# Nanobody mutations against thymidine kinase

Target, thymidine kinase: MAKLYFYYSAMNAGKSTTLLQASYNYKERGMETLLFAPAIDNRSQSGRICSRIGLSAEANLFTPKDDLLKKMDAYLTQKQKIIKCVLIDEAQFLTKNQVLQLTVIVDRFNIPVLCYGLRSDFRAEPFEGSLYLLIWADEIIEIKTVCHCGRKATMNIRFDARHRKLTEGKQIEIGGNERYVAVCRKHFKLADKI

Starting nanobody, numbered sequentially: EVQLVESGGGLVQPGGSLRLSCAASGFDFGYFPMSWVRQAPGKGLEWVATISFTGEYTDYVDSVKGRFTISRDNAKKSLYLQMNSLRAEDTAVYYCARRNSQSPDYDYRGQGTLVTVSS

Predicted complex (target, then binder):
């Protein structure tokens, strides 16, 4: 009955809003949720998932070394509260092993797991978590966004402070204020500037 | 064919101790949080304690904190409850129970073992 879901998008901000709305819908019906966010992003170090429209919620932080089953283990014992859904923000930062741990949560505890993330980085390379979610998830759902040209946006361009397109660099950049724009594949290949 | 078989109940004086055991079979015991619940004469079912599937985390109803200790041995597929400083109000049938992950109910429990605390 429970399923593993991967909701992916070309745009970061829309995913957190959708995640928080899903969590709210559960909680409005008296159902507890468990939220995870990666520790690596400095803007999420406060232990909260925040949307661009001002929604936020407390979240459990994860690193690549964390055992998500062990984190569930602690939560499952507290005060007879029943976890009805697990939500993962920035799921592209999961490891292969963590994706497999999420399948165990679904299969053993019959708890739905909703993962929200990007599919690929600004170099058009897959994130590890996204790669394995595309393989292991029961449902794969695109959160549609629009390129400036009106076509469906499927890619991300990263620009430096001088508005130049970056094509090289680390997949994960800490402390940067680089600007990301969701675009279609055509404009991903062509764009030097927005 | 999930089976949970409790043992170790009996008659004990106030202030005494008992250790309850639960033998589990028919399921992958090491992947399930387990609980002890009890039913006093004429009362409903009361949650007593829960232990996480690794054994690392425990929680107790306030009335037994400091007196009862839940433990498990996943290799032996066994759950335990050490009961110290027993009181008359601890008199109940004690059940080993597996949590239903989708509801507040327990999906399986044993037949129970009677603990009577009396002078």

All structures and outcomes here are computed predictions, not measurements.

## Trial 1

Where does T50L+F53D land relative to the template, the best design so far (initially the starting nanobody)?

Result: Far below it in the prediction. In the template, binder T50 touches target T77, and binder F53 lies against target L69, D73 and F109. The variant cannot be placed reliably. Aspartate may sacrifice hydrophobic packing and repel D73, but neither mutation is tested alone.

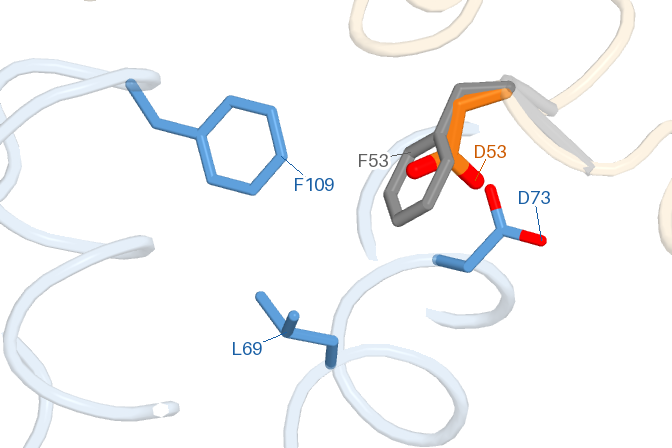
F53D overlaid on the template's pose, with the old side chain gray, the new orange, and target L69, D73 and F109 blue. Throughout, dashed lines are the polar contacts of just the one model drawn; the text goes by what most predictions agree on, which may be fewer bonds.

## Trial 2

Does S101V retain less affinity than the template?

Result: No, predicted affinity is about the same. Valine loses serine's hydrogen bond to the target's F109 backbone, but meets target L76 and bonds backbone to backbone with I83, perhaps an even trade.

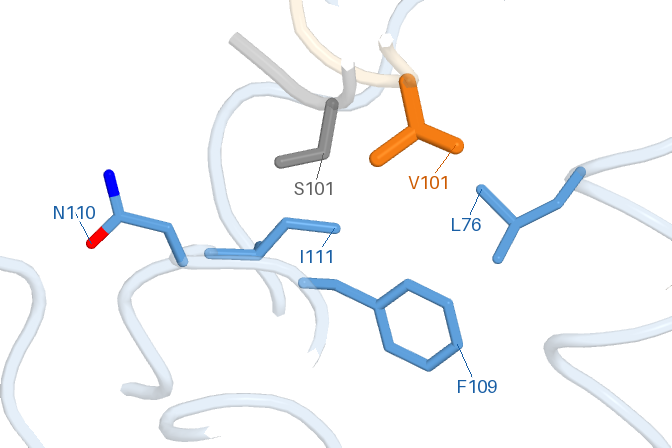
S101V with target L76 and F109.

## Trial 3

Does Y106R undermine what the template does well?

Result: No, it is predicted to keep pace. Neither side chain at this CDR3 position holds a lasting target contact, which may explain the tolerance.

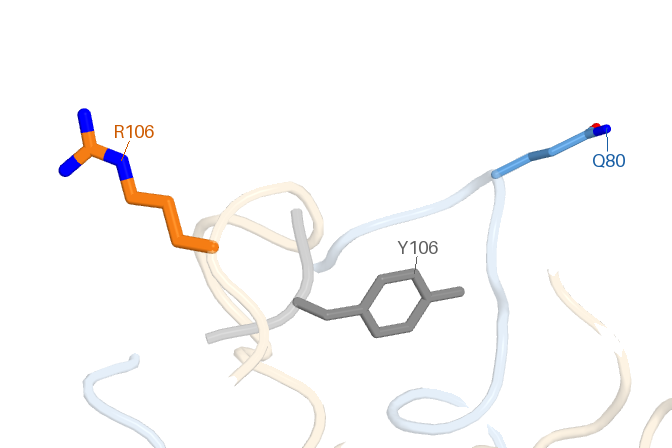
Y106R with target Q80.

## Trial 4

Does I51Q reduce the binder's affinity?

Result: No, modelled affinity seems steady. Both isoleucine and glutamine at this CDR2 position only graze target T77.

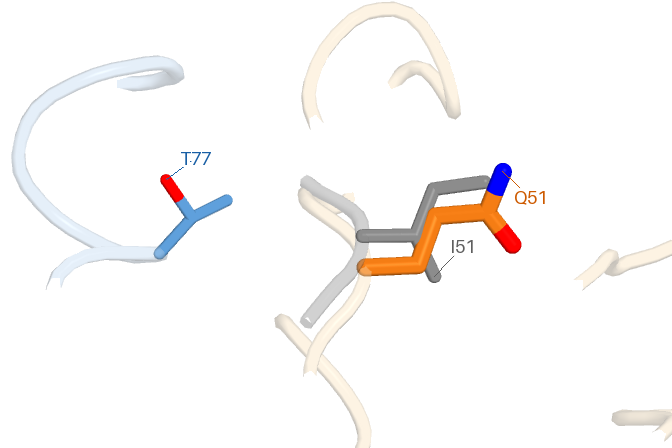
I51Q with target T77.

## Trial 5

Where does E56Y+D59G land relative to the template?

Result: Far below it, with no reliably predicted binding position. Neither original CDR2 residue steadily touches the target, so contacts do not explain the drop.

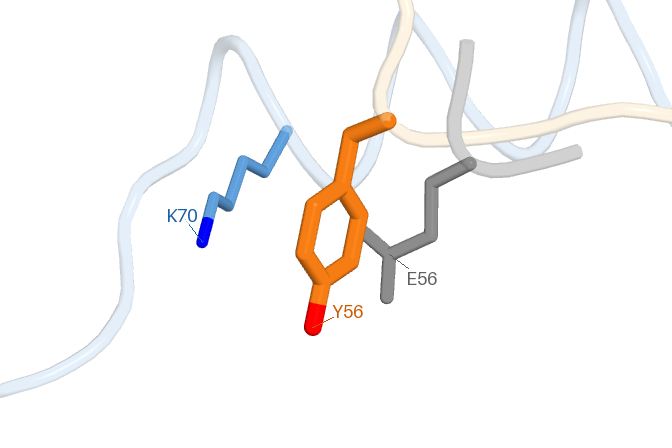
E56Y with target K70.

## Trial 6

Does Y57N+R99S retain less affinity than the template?

Result: No, computed affinity is similar. Binder Y57 rests on target D73 and A74; asparagine keeps the A74 contact and hydrogen-bonds to D73. Binder R99 only brushes target Q80, K81 and I82, so serine probably forfeits little here.

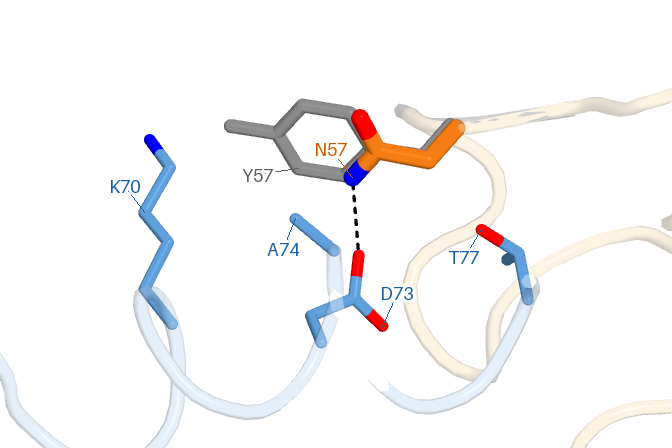
Y57N with target D73 and A74.

## Trial 7

Does Y106H undermine the template's strengths?

Result: Yes, it is predicted to do worse, and its placement becomes uncertain. Binder Y106 has no stable target contact and arginine is tolerated there, leaving the loss unexplained.

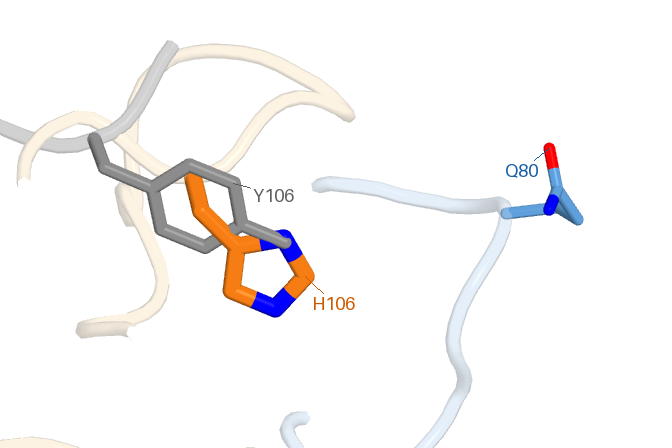
Y106H with target Q80.

## Trial 8

Does F32Q+Q102E reduce affinity?

Result: No, predicted affinity seems unchanged. Binder F32 has only a glancing contact with target R108 to lose. At binder position 102, glutamate hydrogen-bonds to target N110, replacing glutamine's packing there and its backbone hydrogen bond to target K84.

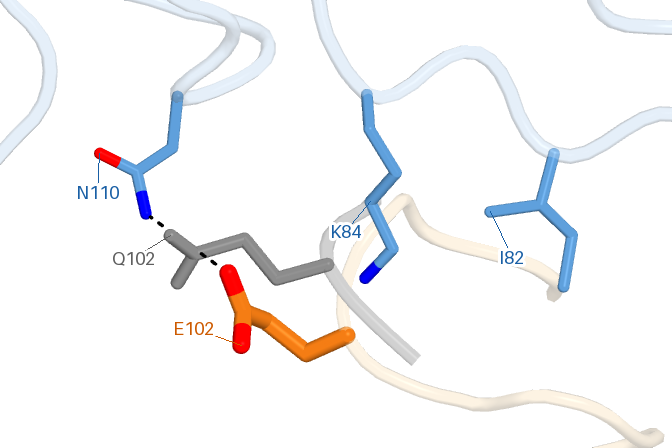
Q102E with target K84 and N110.

## Trial 9

Where does S52G+E56Q land relative to the template?

Result: Above it in the prediction, becoming the new template. Glycine gives up serine's hydrogen bond to target D73, while binder position 56, previously disengaged, bonds to D73 through its backbone. Binder T54 also gains target L69 and K70. Removing a side chain may let CDR2 settle against this helix, though either mutation could be responsible.

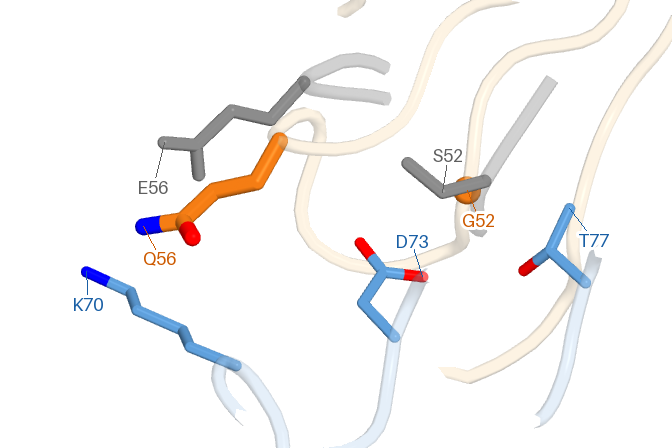
S52G+E56Q with target K70, D73 and T77.

## Trial 10

Does Y31V retain less affinity than the template?

Result: No, it is predicted to hold more, and is carried forward. This CDR1 tyrosine lies against target V104 and R108; valine keeps R108 and exchanges V104 for F109. Binder F53 gains target M72, and binder R99 bonds to the target's K81 backbone. The compact side chain may let the binder sit closer.

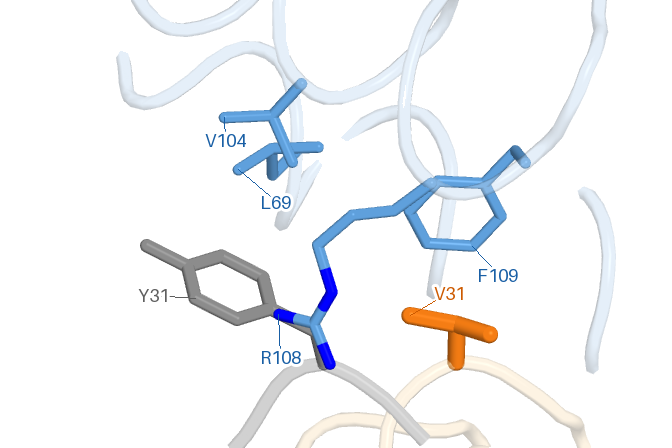
Y31V with target V104, R108 and F109.

## Trial 11

Does F53W undermine what the template does well?

Result: Yes, the predicted loss is large. Tryptophan keeps phenylalanine's contacts with target L69, M72, D73 and F109, adding L76 and a hydrogen bond to the L69 backbone. However, the binder shifts: its V31 leaves target F109, and its Q56 and Y57 leave target K70. The larger ring seems to fit at its neighbours' expense.

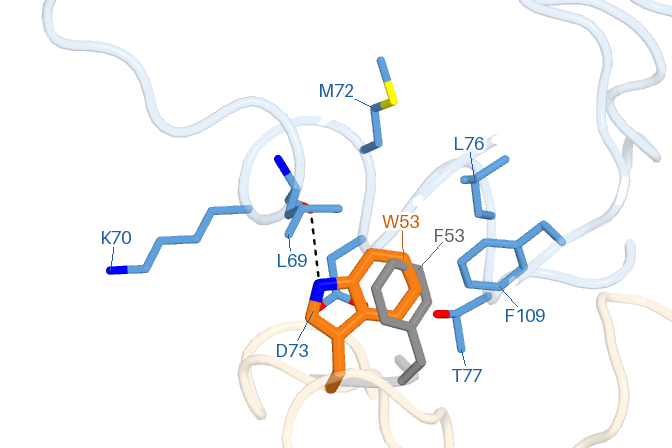
F53W with target L69, M72, D73, L76 and F109.

## Trial 12

Does V31F reduce affinity?

Result: Yes, computed affinity seems to decrease. Phenylalanine returns to target V104 and R108 and loses F109, mirroring tyrosine. This suggests that the ring's bulk, rather than tyrosine's hydroxyl, is the drawback.

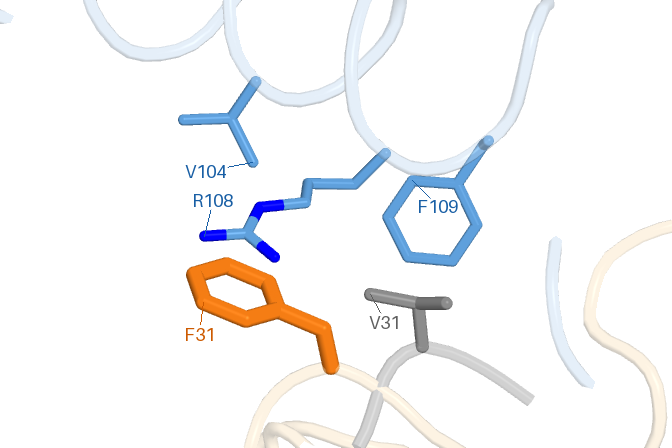
V31F with target V104, R108 and F109.

## Trial 13

Where does P33L land relative to the template?

Result: Above it in the prediction, so P33L joins the template. The CDR1 proline scarcely reaches target L76, whereas leucine nestles against L76 and T77. Its longer nonpolar side chain plausibly fills a gap beside the helix.

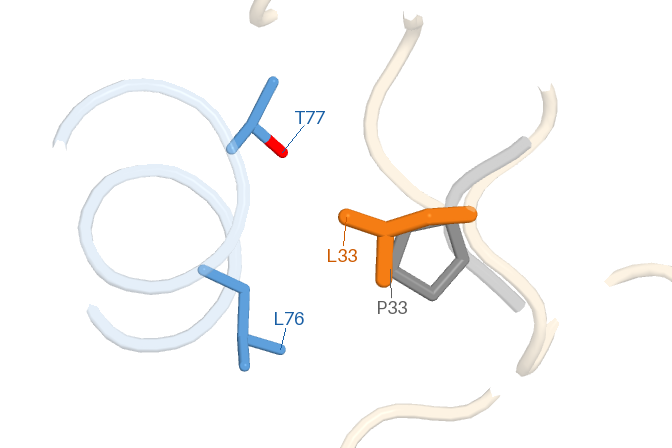
P33L with target L76 and T77.

## Trial 14

Does G30S+R99S retain less affinity than the template?

Result: Yes, it is expected to retain less. Binder S30 gains a hydrogen bond to target R108, but removing binder R99 breaks bonds to the target's L76 and K81 backbones. Arginine is more engaged than in trial 6, so its removal may now cost more, although G30S could contribute.

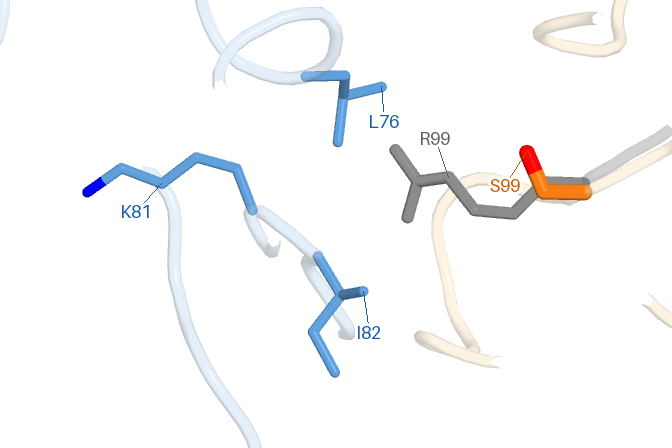
R99S with target L76, K81 and I82.

## Trial 15

Does T50L+Y57L undermine the template's strengths?

Result: No, it keeps pace in the prediction, and the template stays. Binder L57 keeps tyrosine's contacts with target D73, A74 and T77 but loses K70 and Q78. Binder L50 meets target T77 more fully, perhaps compensating. Tolerance of T50L here points toward F53D as the problem in trial 1, though the templates differ.

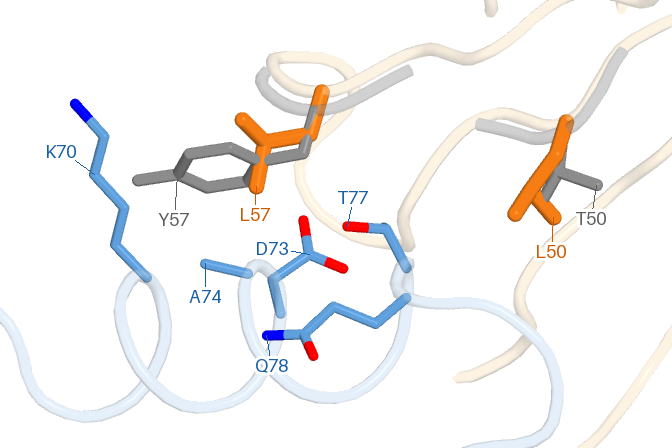
T50L+Y57L with target K70, D73, A74, T77 and Q78.

## Trial 16

Does G52H reduce affinity?

Result: Yes, predicted affinity seems to fall sharply, and no dependable binding position emerges. Glycine only skims target D73 and T77. Serine can be accommodated here, but histidine's ring probably crowds the helix.

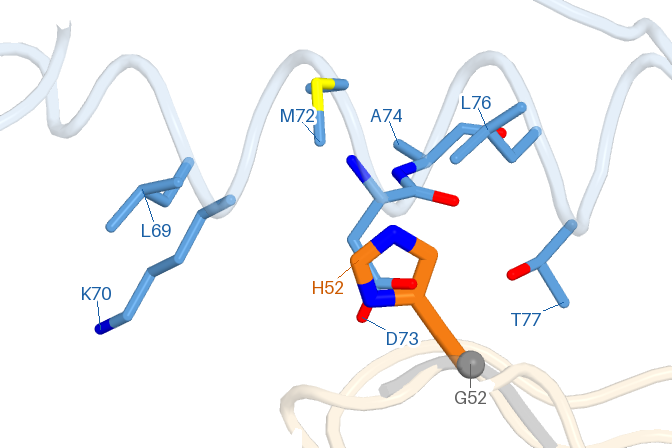
G52H overlaid on the template's pose, with target D73 and T77.

## Trial 17

Where does T54Y land relative to the template?

Result: Below it in the prediction. Threonine hydrogen-bonds to target D73 through both backbone and side chain. Tyrosine touches target L69 and K70 but keeps only the backbone bond, and binder L33, F53 and Y57 lose some packing. A short hydroxyl side chain appears better placed for D73.

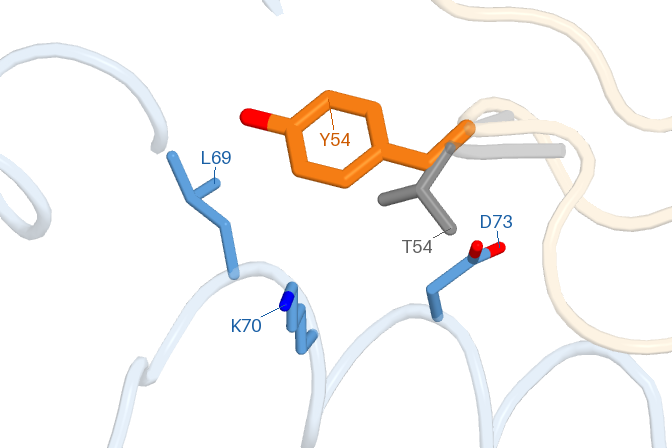
T54Y with target L69, K70 and D73.

## What this target wants from a binder

The best design, from trial 13, carries Y31V+P33L+S52G+E56Q. It is predicted to be far better than the start, with a confidently modelled interface.

Final sequence: EVQLVESGGGLVQPGGSLRLSCAASGFDFGVFLMSWVRQAPGKGLEWVATIGFTGQYTDYVDSVKGRFTISRDNAKKSLYLQMNSLRAEDTAVYYCARRNSQSPDYDYRGQGTLVTVSS

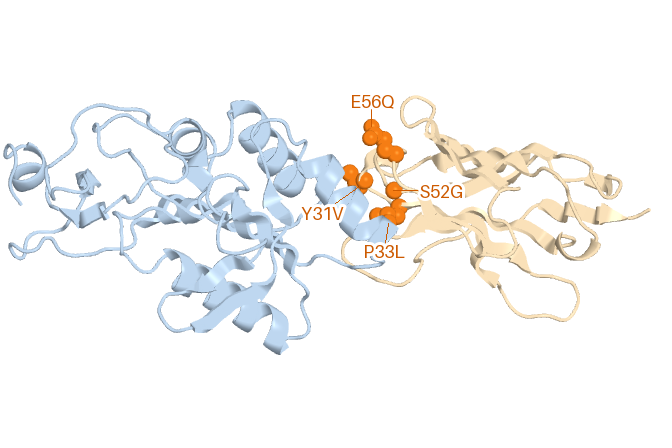
The final complex, with the target pale blue, the binder pale orange and mutated side chains as orange spheres.

The predictions favor well-sized hydrophobic side chains against the target's L69–Q78 helix and F109: valine at binder position 31, leucine at 33 and phenylalanine at 53. Near target D73, they favor binder T54's short hydroxyl side chain and G52 paired with Q56. Binder R99 offers long-reaching hydrogen bonds to the target backbone, while binder D28, never varied, forms a salt bridge with target R108. Binder position 57 appears more forgiving.

On the binder, the predictions disfavor aromatic rings at 31, 52 and 54, tryptophan and probably aspartate at 53, histidine at 106, and the pairs E56Y+D59G and G30S+R99S. Fitting the available space seems to matter more than adding bulk.